# Designing a minibinder against a TetR/AcrR family regulator

A tryptophan stands out on a helix of the target, with a tyrosine beside it and a proline on either flank. The target is a TetR/AcrR family transcriptional regulator C-terminal domain-containing protein from Alphaproteobacteria. Every structure and outcome here is a model's prediction, with no laboratory measurement behind it.

Target sequence: MALQKETVVATAMTLLDEVGVEGLTMRALAKALNVQAPTLYWHFPSKQDLLDKIADAIIAPAVAATDTSQDPDAVLSSLARAMRNALLAHRDGAKVYAGTYAVGANVLKLADIALEALLKKQLDEQAATDAMFNLVYFVLGSTIEEQAFRDRWRSDEDYSGGEKQLIAAIGTRFPALRRCAGAIIESDFEKRFKEGVGAFLRGLEGADAVGGSRS

Starting binder: SAEAEARYRGLLALVRRMRAMGKVTDADAERLMAFIRRVHEYGDEEAKREFLRLLRLYIDDNTDWP

Predicted complex (target, then binder):
């Protein structure tokens, strides 16, 4: 039976969830598919070729979840939330997506949705492009950090040791950190994400997209 | 097609990496690349089978991406 590229990607995504991106190896994938390794090299000559396909598959649910009938701010907010949810659905999903060259159909569709919304907000082509990348950078950066945190601290009791270490390291030398220590220790990633998207959208309204040259 | 072109370039890069790492002889690297070209240019299914057969001498189930 001929090996289907879609079957390889689906199996690789399952394996990614089990062992993470570092554990996703040719050996593990060939074993899971019950095929010889050279057959996989035909479809995926490099690990990056495979990761690029995985990234596009990871983000596919975000395309389906984004309601494009809304006003531009609601579209952008929905897109950012849908991307975050899709990346969180897979172990190391944000890290895989961040490392890929994005020419897959789902990645391109999300970019097109974002750009359409930004152009409707009267941003010119350069401003819309910069804003799209900045929104994506925020989603990736926040999601990478959330996934790294959850991998390191699997329970509130585990995190308690990390909290004490942080408080001790802050001491009295860093007064702003000491004042904000309680807020820093709070691990409400969803709330922080929502606040970040809100700040992003307000920043687009507060800056004249083409008039910012005076500032 | 864009996918076929990407596979062609990716497979050539794989063979070049293997040669650079000393994992394949210069002679076999040239043979592997010739098979890749025949598949890309002519759709040569026998060349694909020959490529996989030769590659198996250098890659097994314990080999990871180079």
């Amino acid at each position: 039976m001929a090996l289907q590229k879609e079957t390889v990607v689906a199996t690789a995504m399952t394996l990614l969830d089990e062992v993470g991106v570092e554990g996703l190896t040719m050996r593990a994938l060939a074993k899971a598919l019950n095929v010889q390794a050279p057959t996989l090299y035909w479809h995926f000559p490099s690990k990056q070729d495979l990761l690029d396909k995985i990234a596009d598959a990871i983000i596919a649910p975000a395309v389906a979840a984004t309601d494009t009938s809304q006003d531009p701010d609601a579209v952008l907010s929905s897109l950012a939330r849908a991307m975050r949810n899709a990346l969180l659905a897979h172990r190391d999903g944000a890290k895989v997506y961040a490392g890929t060259y994005a020419v897959g159909a789902n990645v391109l569709k999300l970019a097109d949705i974002a750009l359409e919304a930004l152009l409707k907000k009267q941003l010119d082509e350069q401003a819309a492009t910069d804003a799209m990348f900045n929104l994506v950078y925020f989603v990736l950066g926040s999601t990478i950090e959330e996934q790294a945190f959850r991998d390191r601290w699997r329970s509130d009791e585990d995190y308690s040791g990390g909290e004490k270490q942080l408080i001790a390291a802050i001491g009295t030398r860093f007064p702003a950190l000491r004042r904000c220590a309680g807020a820093i220790i709070e691990s409400d990633f969803e709330k922080r994400f929502k606040e970040g998207v809100g700040a992003f959208l307000r920043g687009l309204e507060g800056a004249d997209a083409v008039g910012g040259s005076r500032s | 097609s864009a996918e076929a072109e990407a596979r062609y370039r990716g497979l050539l890069a794989l063979v070049r990496r293997m040669r650079a790492m000393g994992k394949v002889t210069d002679a076999d690297a040239e043979r592997l690349m010739a098979f890749i070209r025949r598949v890309h240019e002519y759709g040569d299914e026998e060349a694909k089978r020959e490529f996989l057969r030769l590659l198996r001498l250098y890659i097994d189930d314990n080999t990871d991406w180079p």

The 66-residue binder has three helices and a closing loop. Its Arg7, Leu11, Val39, Lys48 and Phe51 surround target Trp42, its third helix covers target Pro38, and its Trp65 rests among target Thr25, Met26, Tyr41, Ser46, Lys47 and Leu50. All replacements are in the binder, and each mutant is built from and compared with the current lead, initially the starting design.

## Leu11Lys/Arg17Phe/Asp61Ala/Asn62His

Problem: What follows from these changes to the first helix and loop?

Solution: Computed binding drops sharply, and the mutant cannot be placed reliably. In the current lead, Leu11 lies against target Trp42 and Pro45, Arg17 and Asp61 hydrogen-bond to the target backbone, and Asn62 grazes target Arg27. Charging a greasy contact and removing those bonding groups could both hurt.

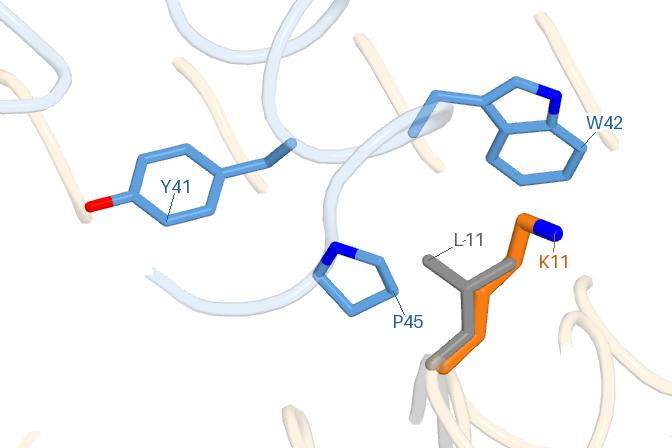
Leu11Lys near target Tyr41, Trp42 and Pro45, with old side chains gray, new ones orange and target residues blue. Each close-up shows one of several predicted models, with close polar atoms joined by dashes; the description keeps to bonds found in a majority of the models.

## Leu14His/Leu55Tyr/Pro66Ala

Problem: How does the binder fare with rings replacing two leucines and alanine at its end?

Solution: The modelled interface deteriorates badly, leaving no dependable arrangement. Leu14 normally touches target Tyr41 and Pro45, Leu55 meets target Pro38, and Pro66 meets target Tyr41. Stiffer, more polar rings may fit these nonpolar surfaces poorly.

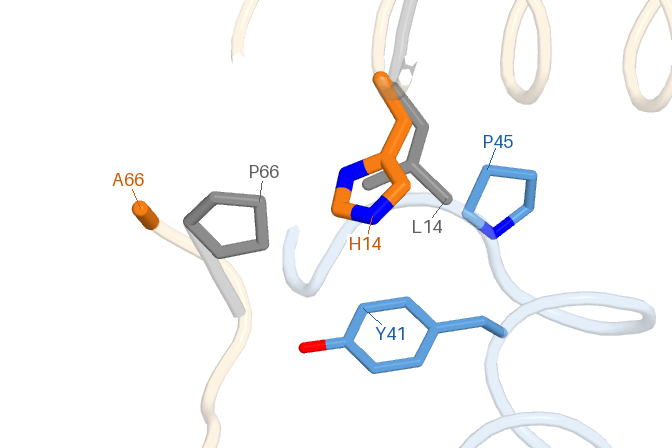
Leu14His and Pro66Ala beside target Tyr41 and Pro45.

## Tyr8Ala/Met21Ala/Ile59Val/Asp61Pro

Problem: What do two first-helix alanines and a revised loop do?

Solution: Computed binding holds about level, so the current lead stays. Positions 8 and 21 have no lasting target contact before or after. Val59 keeps isoleucine's contacts with target Pro38 and Tyr41, while Pro61 gives up the hydrogen bond to target Ala37 and only brushes target Arg27. Gains and losses may cancel.

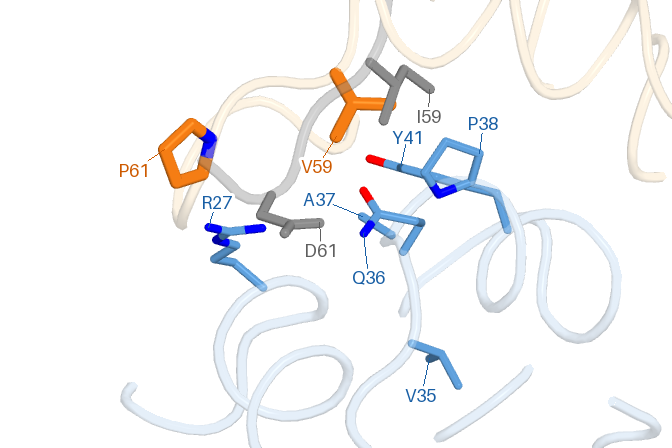
Ile59Val and Asp61Pro near target Arg27, Ala37, Pro38 and Tyr41.

## Leu14Ile/Arg17Ile/Leu52Val

Problem: How do beta-branched side chains perform at these helical positions?

Solution: Computed binding goes down, and the binder's placement becomes uncertain. Ile17 cannot reproduce arginine's hydrogen bond to the backbone of target Pro45, and Val52 may fall short of target Pro38, which leucine reaches. Branching near the backbone also tends to disfavor helices.

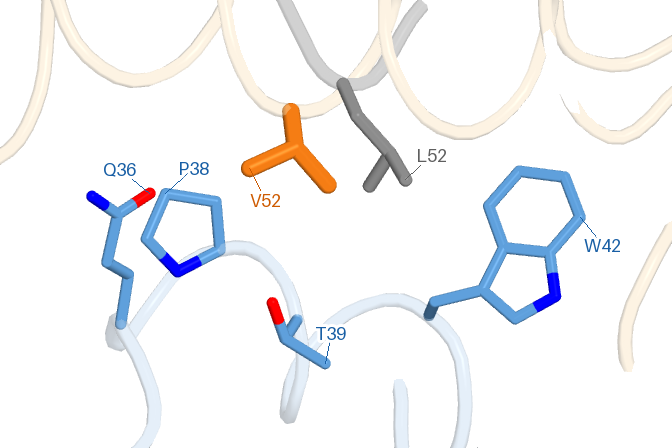
Leu52Val near target Pro38, Thr39 and Trp42.

## Ile59Val

Problem: What happens when this loop residue alone loses a carbon?

Solution: The modelled interface improves, and this mutant becomes the current lead. Val59 keeps target Tyr41 but leaves target Pro38. Binder Leu55 now also reaches Tyr41, while Trp65 loses its backbone hydrogen bond to it. The smaller side chain may let its neighbors settle, though the contacts alone do not explain the gain.

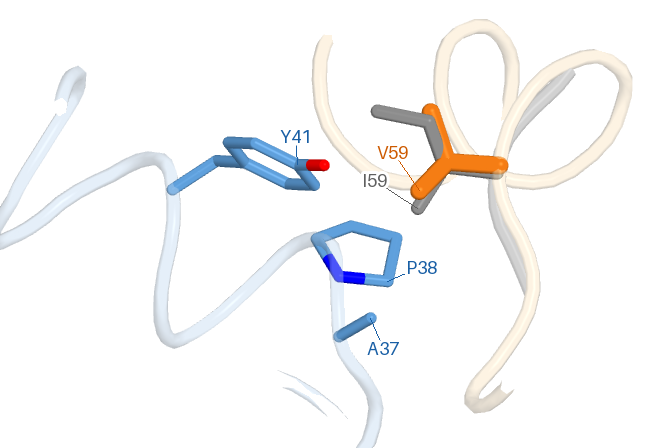
Ile59Val beside target Ala37, Pro38 and Tyr41.

## Arg7Lys/Leu14Ala/Phe51Asn/Val59Ile

Problem: What comes of restoring isoleucine alongside three helix replacements?

Solution: Computed binding falls steeply, with no trustworthy pose. Arg7 and Phe51 flank target Trp42 in the current lead, and Leu14 and Val59 touch target Tyr41. Asn51 and Ala14 probably strip nonpolar cover from those rings.

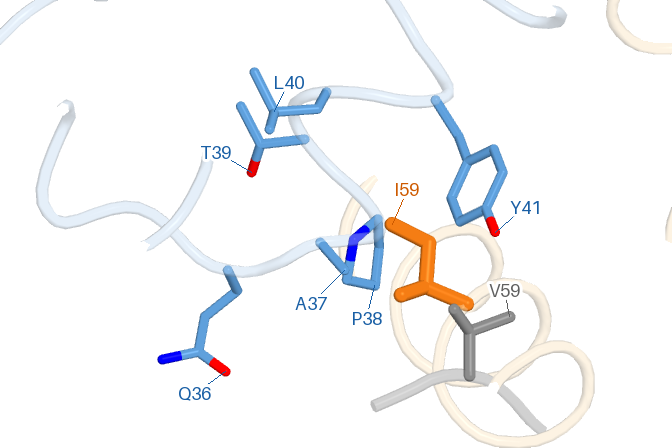
Val59Ile near target Pro38 and Tyr41, with the mutant laid onto the earlier design's pose.

## Arg7Leu/Phe51Met/Leu55Tyr/Pro66Val

Problem: How does this largely hydrophobic set perform?

Solution: The modelled interface deteriorates severely, and no convincing pose emerges. Positions 7 and 51 lose flat groups suited to target Trp42, and Tyr55 may crowd target Pro38 and Tyr41. The effect of Val66, replacing another contact with Tyr41, cannot be separated.

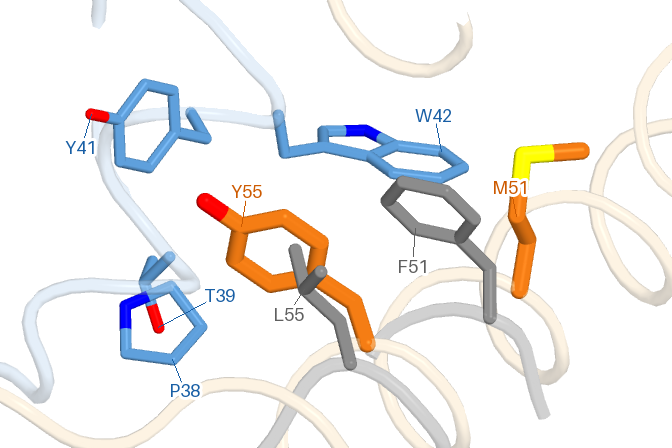
Leu55Tyr and Phe51Met near target Pro38, Tyr41 and Trp42.

## Leu52Met/Arg56Gln/Asp61Glu

Problem: What do these modest changes to the third helix and loop bring?

Solution: Computed binding rises sharply, and all three carry into the current lead. Leu52 touches only target Pro38, whereas Met52 also reaches target Thr39 and Trp42, plausibly because it is longer and more flexible. Gln56 keeps arginine's contact with Pro38. Glu61 trades the bond to target Ala37 for a backbone hydrogen bond with target Arg27. The credit belongs to the set.

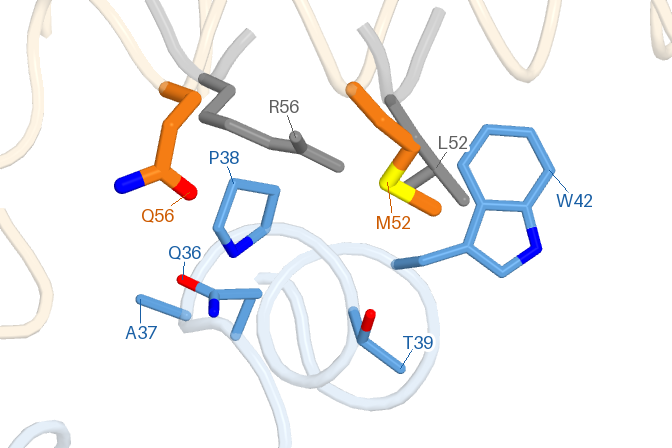
Leu52Met and Arg56Gln near target Pro38, Thr39 and Trp42.

## Val39Ile/Met52Ile/Gln56Asn/Asp64Glu

Problem: What is the effect of four chemically similar replacements?

Solution: Computed binding goes far down. Ile39 and Asn56 retain their contacts, but Ile52 only skims target Pro38 and misses target Thr39 and Trp42. Glu64 loses aspartate's hydrogen bond to the backbone of target Met26. Length and shape seem to matter even when chemistry is conserved.

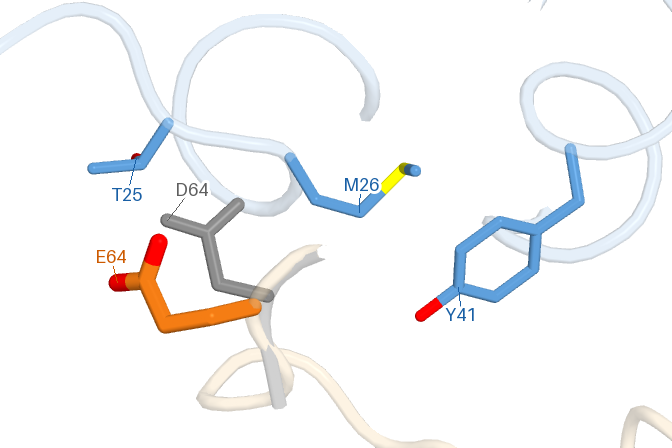
Asp64Glu beside target Thr25, Met26 and Tyr41.

## Arg7Tyr/Lys48Arg/Met52Asn/Gln56Glu

Problem: How do these polar side chains affect the first and third helices?

Solution: The modelled interface deteriorates greatly. Tyr7 leaves target Trp42 for target Pro45 and a hydrogen bond to target Lys5. Asn52 hydrogen-bonds to Trp42 instead of packing against it, while Arg48 and Glu56 keep the old contacts. The new bonds apparently cannot repay the lost packing.

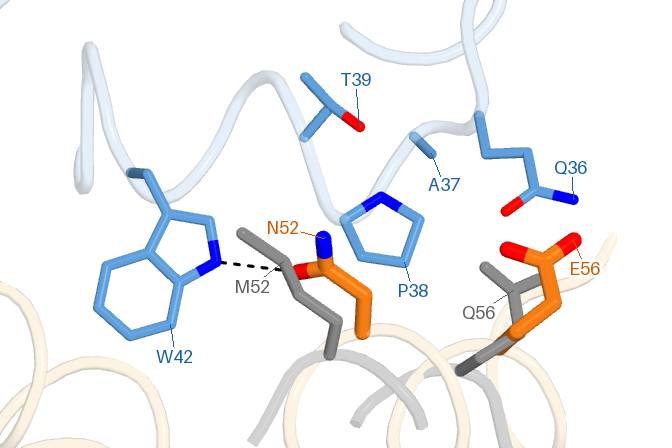
Met52Asn and Gln56Glu near target Pro38, Thr39 and Trp42.

## Leu14Met/Met52Trp/Leu55Met

Problem: What do two methionines and a tryptophan do here?

Solution: Computed binding declines heavily. Met14 adds contact with target Pro45, and Met55 keeps leucine's partners, but Trp52 makes only glancing contact with target Pro38 and Trp42. Its rigid rings may be unable to follow methionine's path.

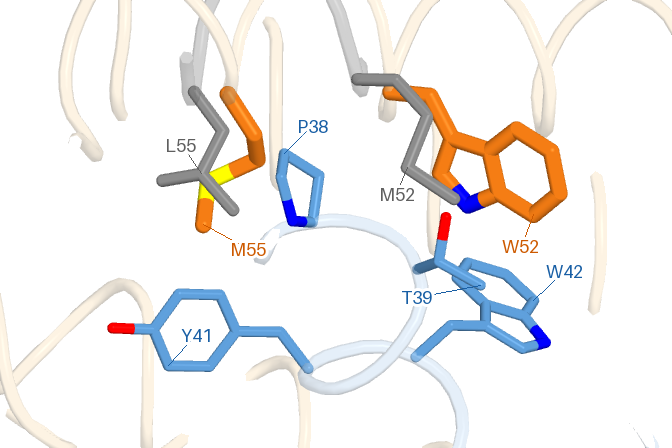
Met52Trp and Leu55Met near target Pro38, Tyr41 and Trp42.

## Ala27Glu/Glu61Asp/Thr63Ser

Problem: What results from a second-helix charge and two smaller loop residues?

Solution: The modelled interface deteriorates. Binder position 27 makes no sustained target contact either way. Asp61 loses the backbone hydrogen bond with target Arg27, and Ser63 loses threonine's contact with target Tyr41, which together may loosen the loop.

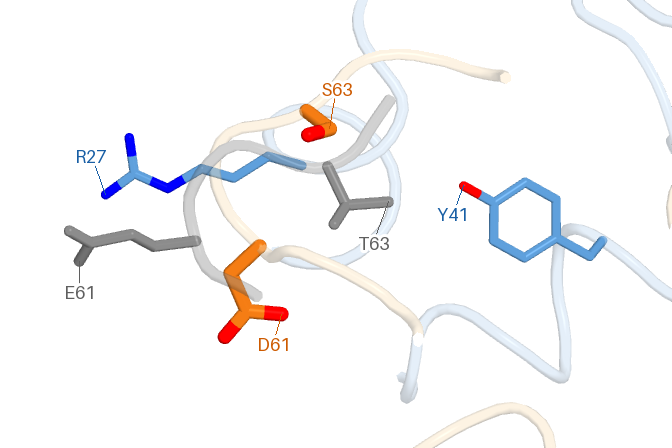
Thr63Ser and Glu61Asp near target Arg27 and Tyr41.

## Leu55Trp

Problem: What does a single tryptophan do in the third helix?

Solution: Computed binding plunges. Trp55 touches target Pro38 and Tyr41, just as leucine does, while binder Val59 regains Tyr41 and Pro66 loses it. The contacts explain little, but the extra bulk may disturb the fit.

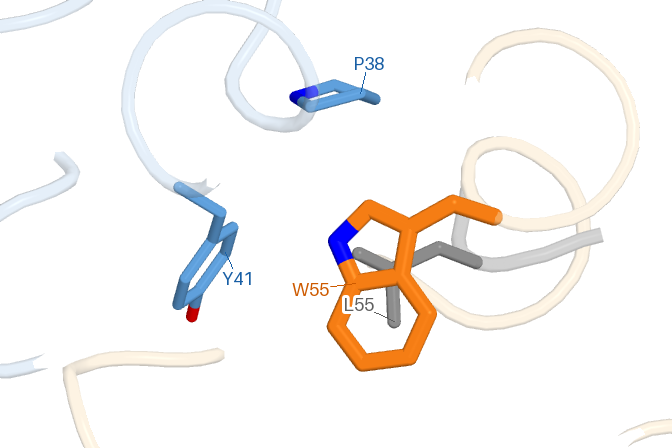
Leu55Trp beside target Pro38 and Tyr41.

## Ala27Glu/Lys48Phe/Glu61Asp/Pro66Val

Problem: How do Glu27 and Asp61 fare with different companions?

Solution: Computed binding goes up, and this mutant becomes the current lead. Phe48 replaces lysine against target Trp42, offering ring-to-ring packing. Val66 keeps target Tyr41 and adds a backbone hydrogen bond to it, perhaps because valine has the amide hydrogen that proline lacks. Asp61 bonds to the backbone of target Ala37, although Asp64 loses its hold on target Thr25 and Met26. Glu27 remains off the interface. Since Glu27 and Asp61 also occur in a weaker mutant, context appears to matter.

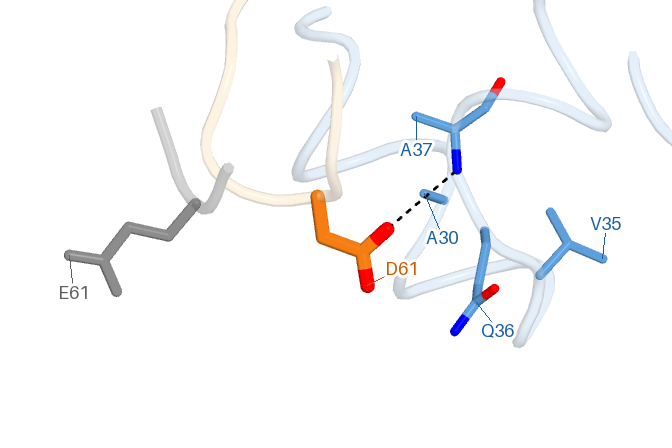
Glu61Asp near target Gln36 and Ala37, with the old binder laid onto the new pose.

## Leu11Met/Met52Asp/Leu55Glu/Gln56Asn

Problem: What follows from two third-helix acids and two milder replacements?

Solution: The modelled interface deteriorates drastically, and the pose is no longer credible. In the current lead, Leu11 meets target Trp42 and Pro45, and positions 52, 55 and 56 cover target Pro38. Burying acids against that nonpolar ring is probably costly.

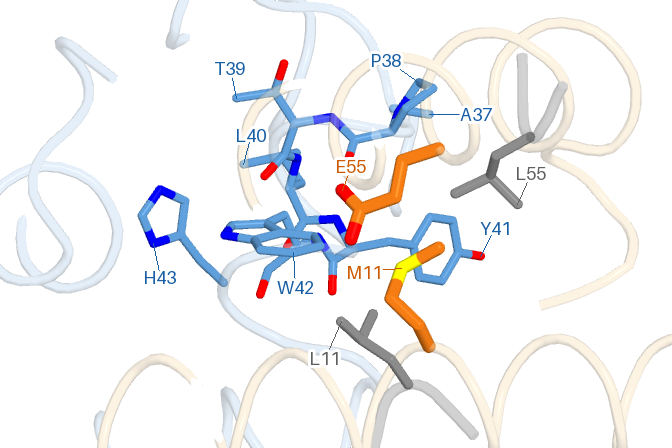
Leu55Glu and Leu11Met near target Pro38, Tyr41 and Trp42, with the mutant laid onto the earlier design's pose.

## The resulting design

The best design overall carries Ala27Glu/Lys48Phe/Leu52Met/Arg56Gln/Ile59Val/Pro66Val. Its interface is confidently predicted, and its computed binding is far above that of the start.

Final binder: SAEAEARYRGLLALVRRMRAMGKVTDEDAERLMAFIRRVHEYGDEEAFREFMRLLQLYVDDNTDWV

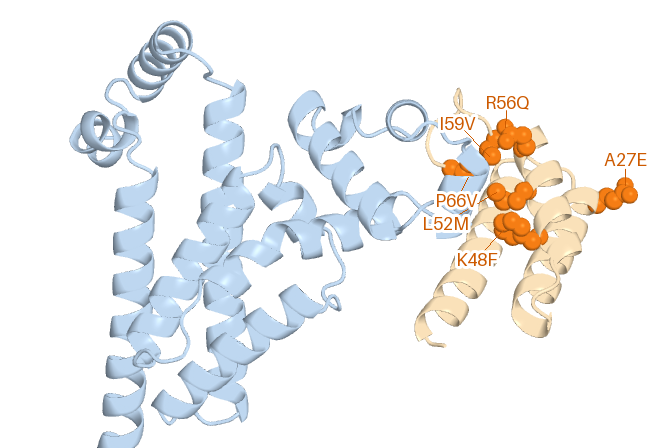
The whole final complex, with the target pale blue, the binder pale orange and side chains that differ from the start as orange spheres.

## What this target wants

The predictions favor close, mostly nonpolar packing around target Trp42, supplied by binder Arg7, Leu11, Val39, Phe48 and Phe51. Over target Pro38, they favor flexible Met52, medium-sized Leu55 and neutral Gln56. Target Tyr41 is served by aliphatic Leu14, Val59 and Val66, while the large ring of Trp65, never varied, spans the neighboring surface.

Polar contacts line the rim: binder Glu3 pairs with target Lys5, Arg17 and Asp61 bond to the backbone of target Pro45 and Ala37, and Asn62 bonds to target Arg27.

The predictions argue against bulky rings at binder positions 52 and 55, short or acidic side chains at 52, and polar groups in place of the hydrophobic residues at 11, 14, 51 and 55. Only Ile59Val and Leu55Trp are tested alone, so the other preferences are inferences from contacts and grouped replacements.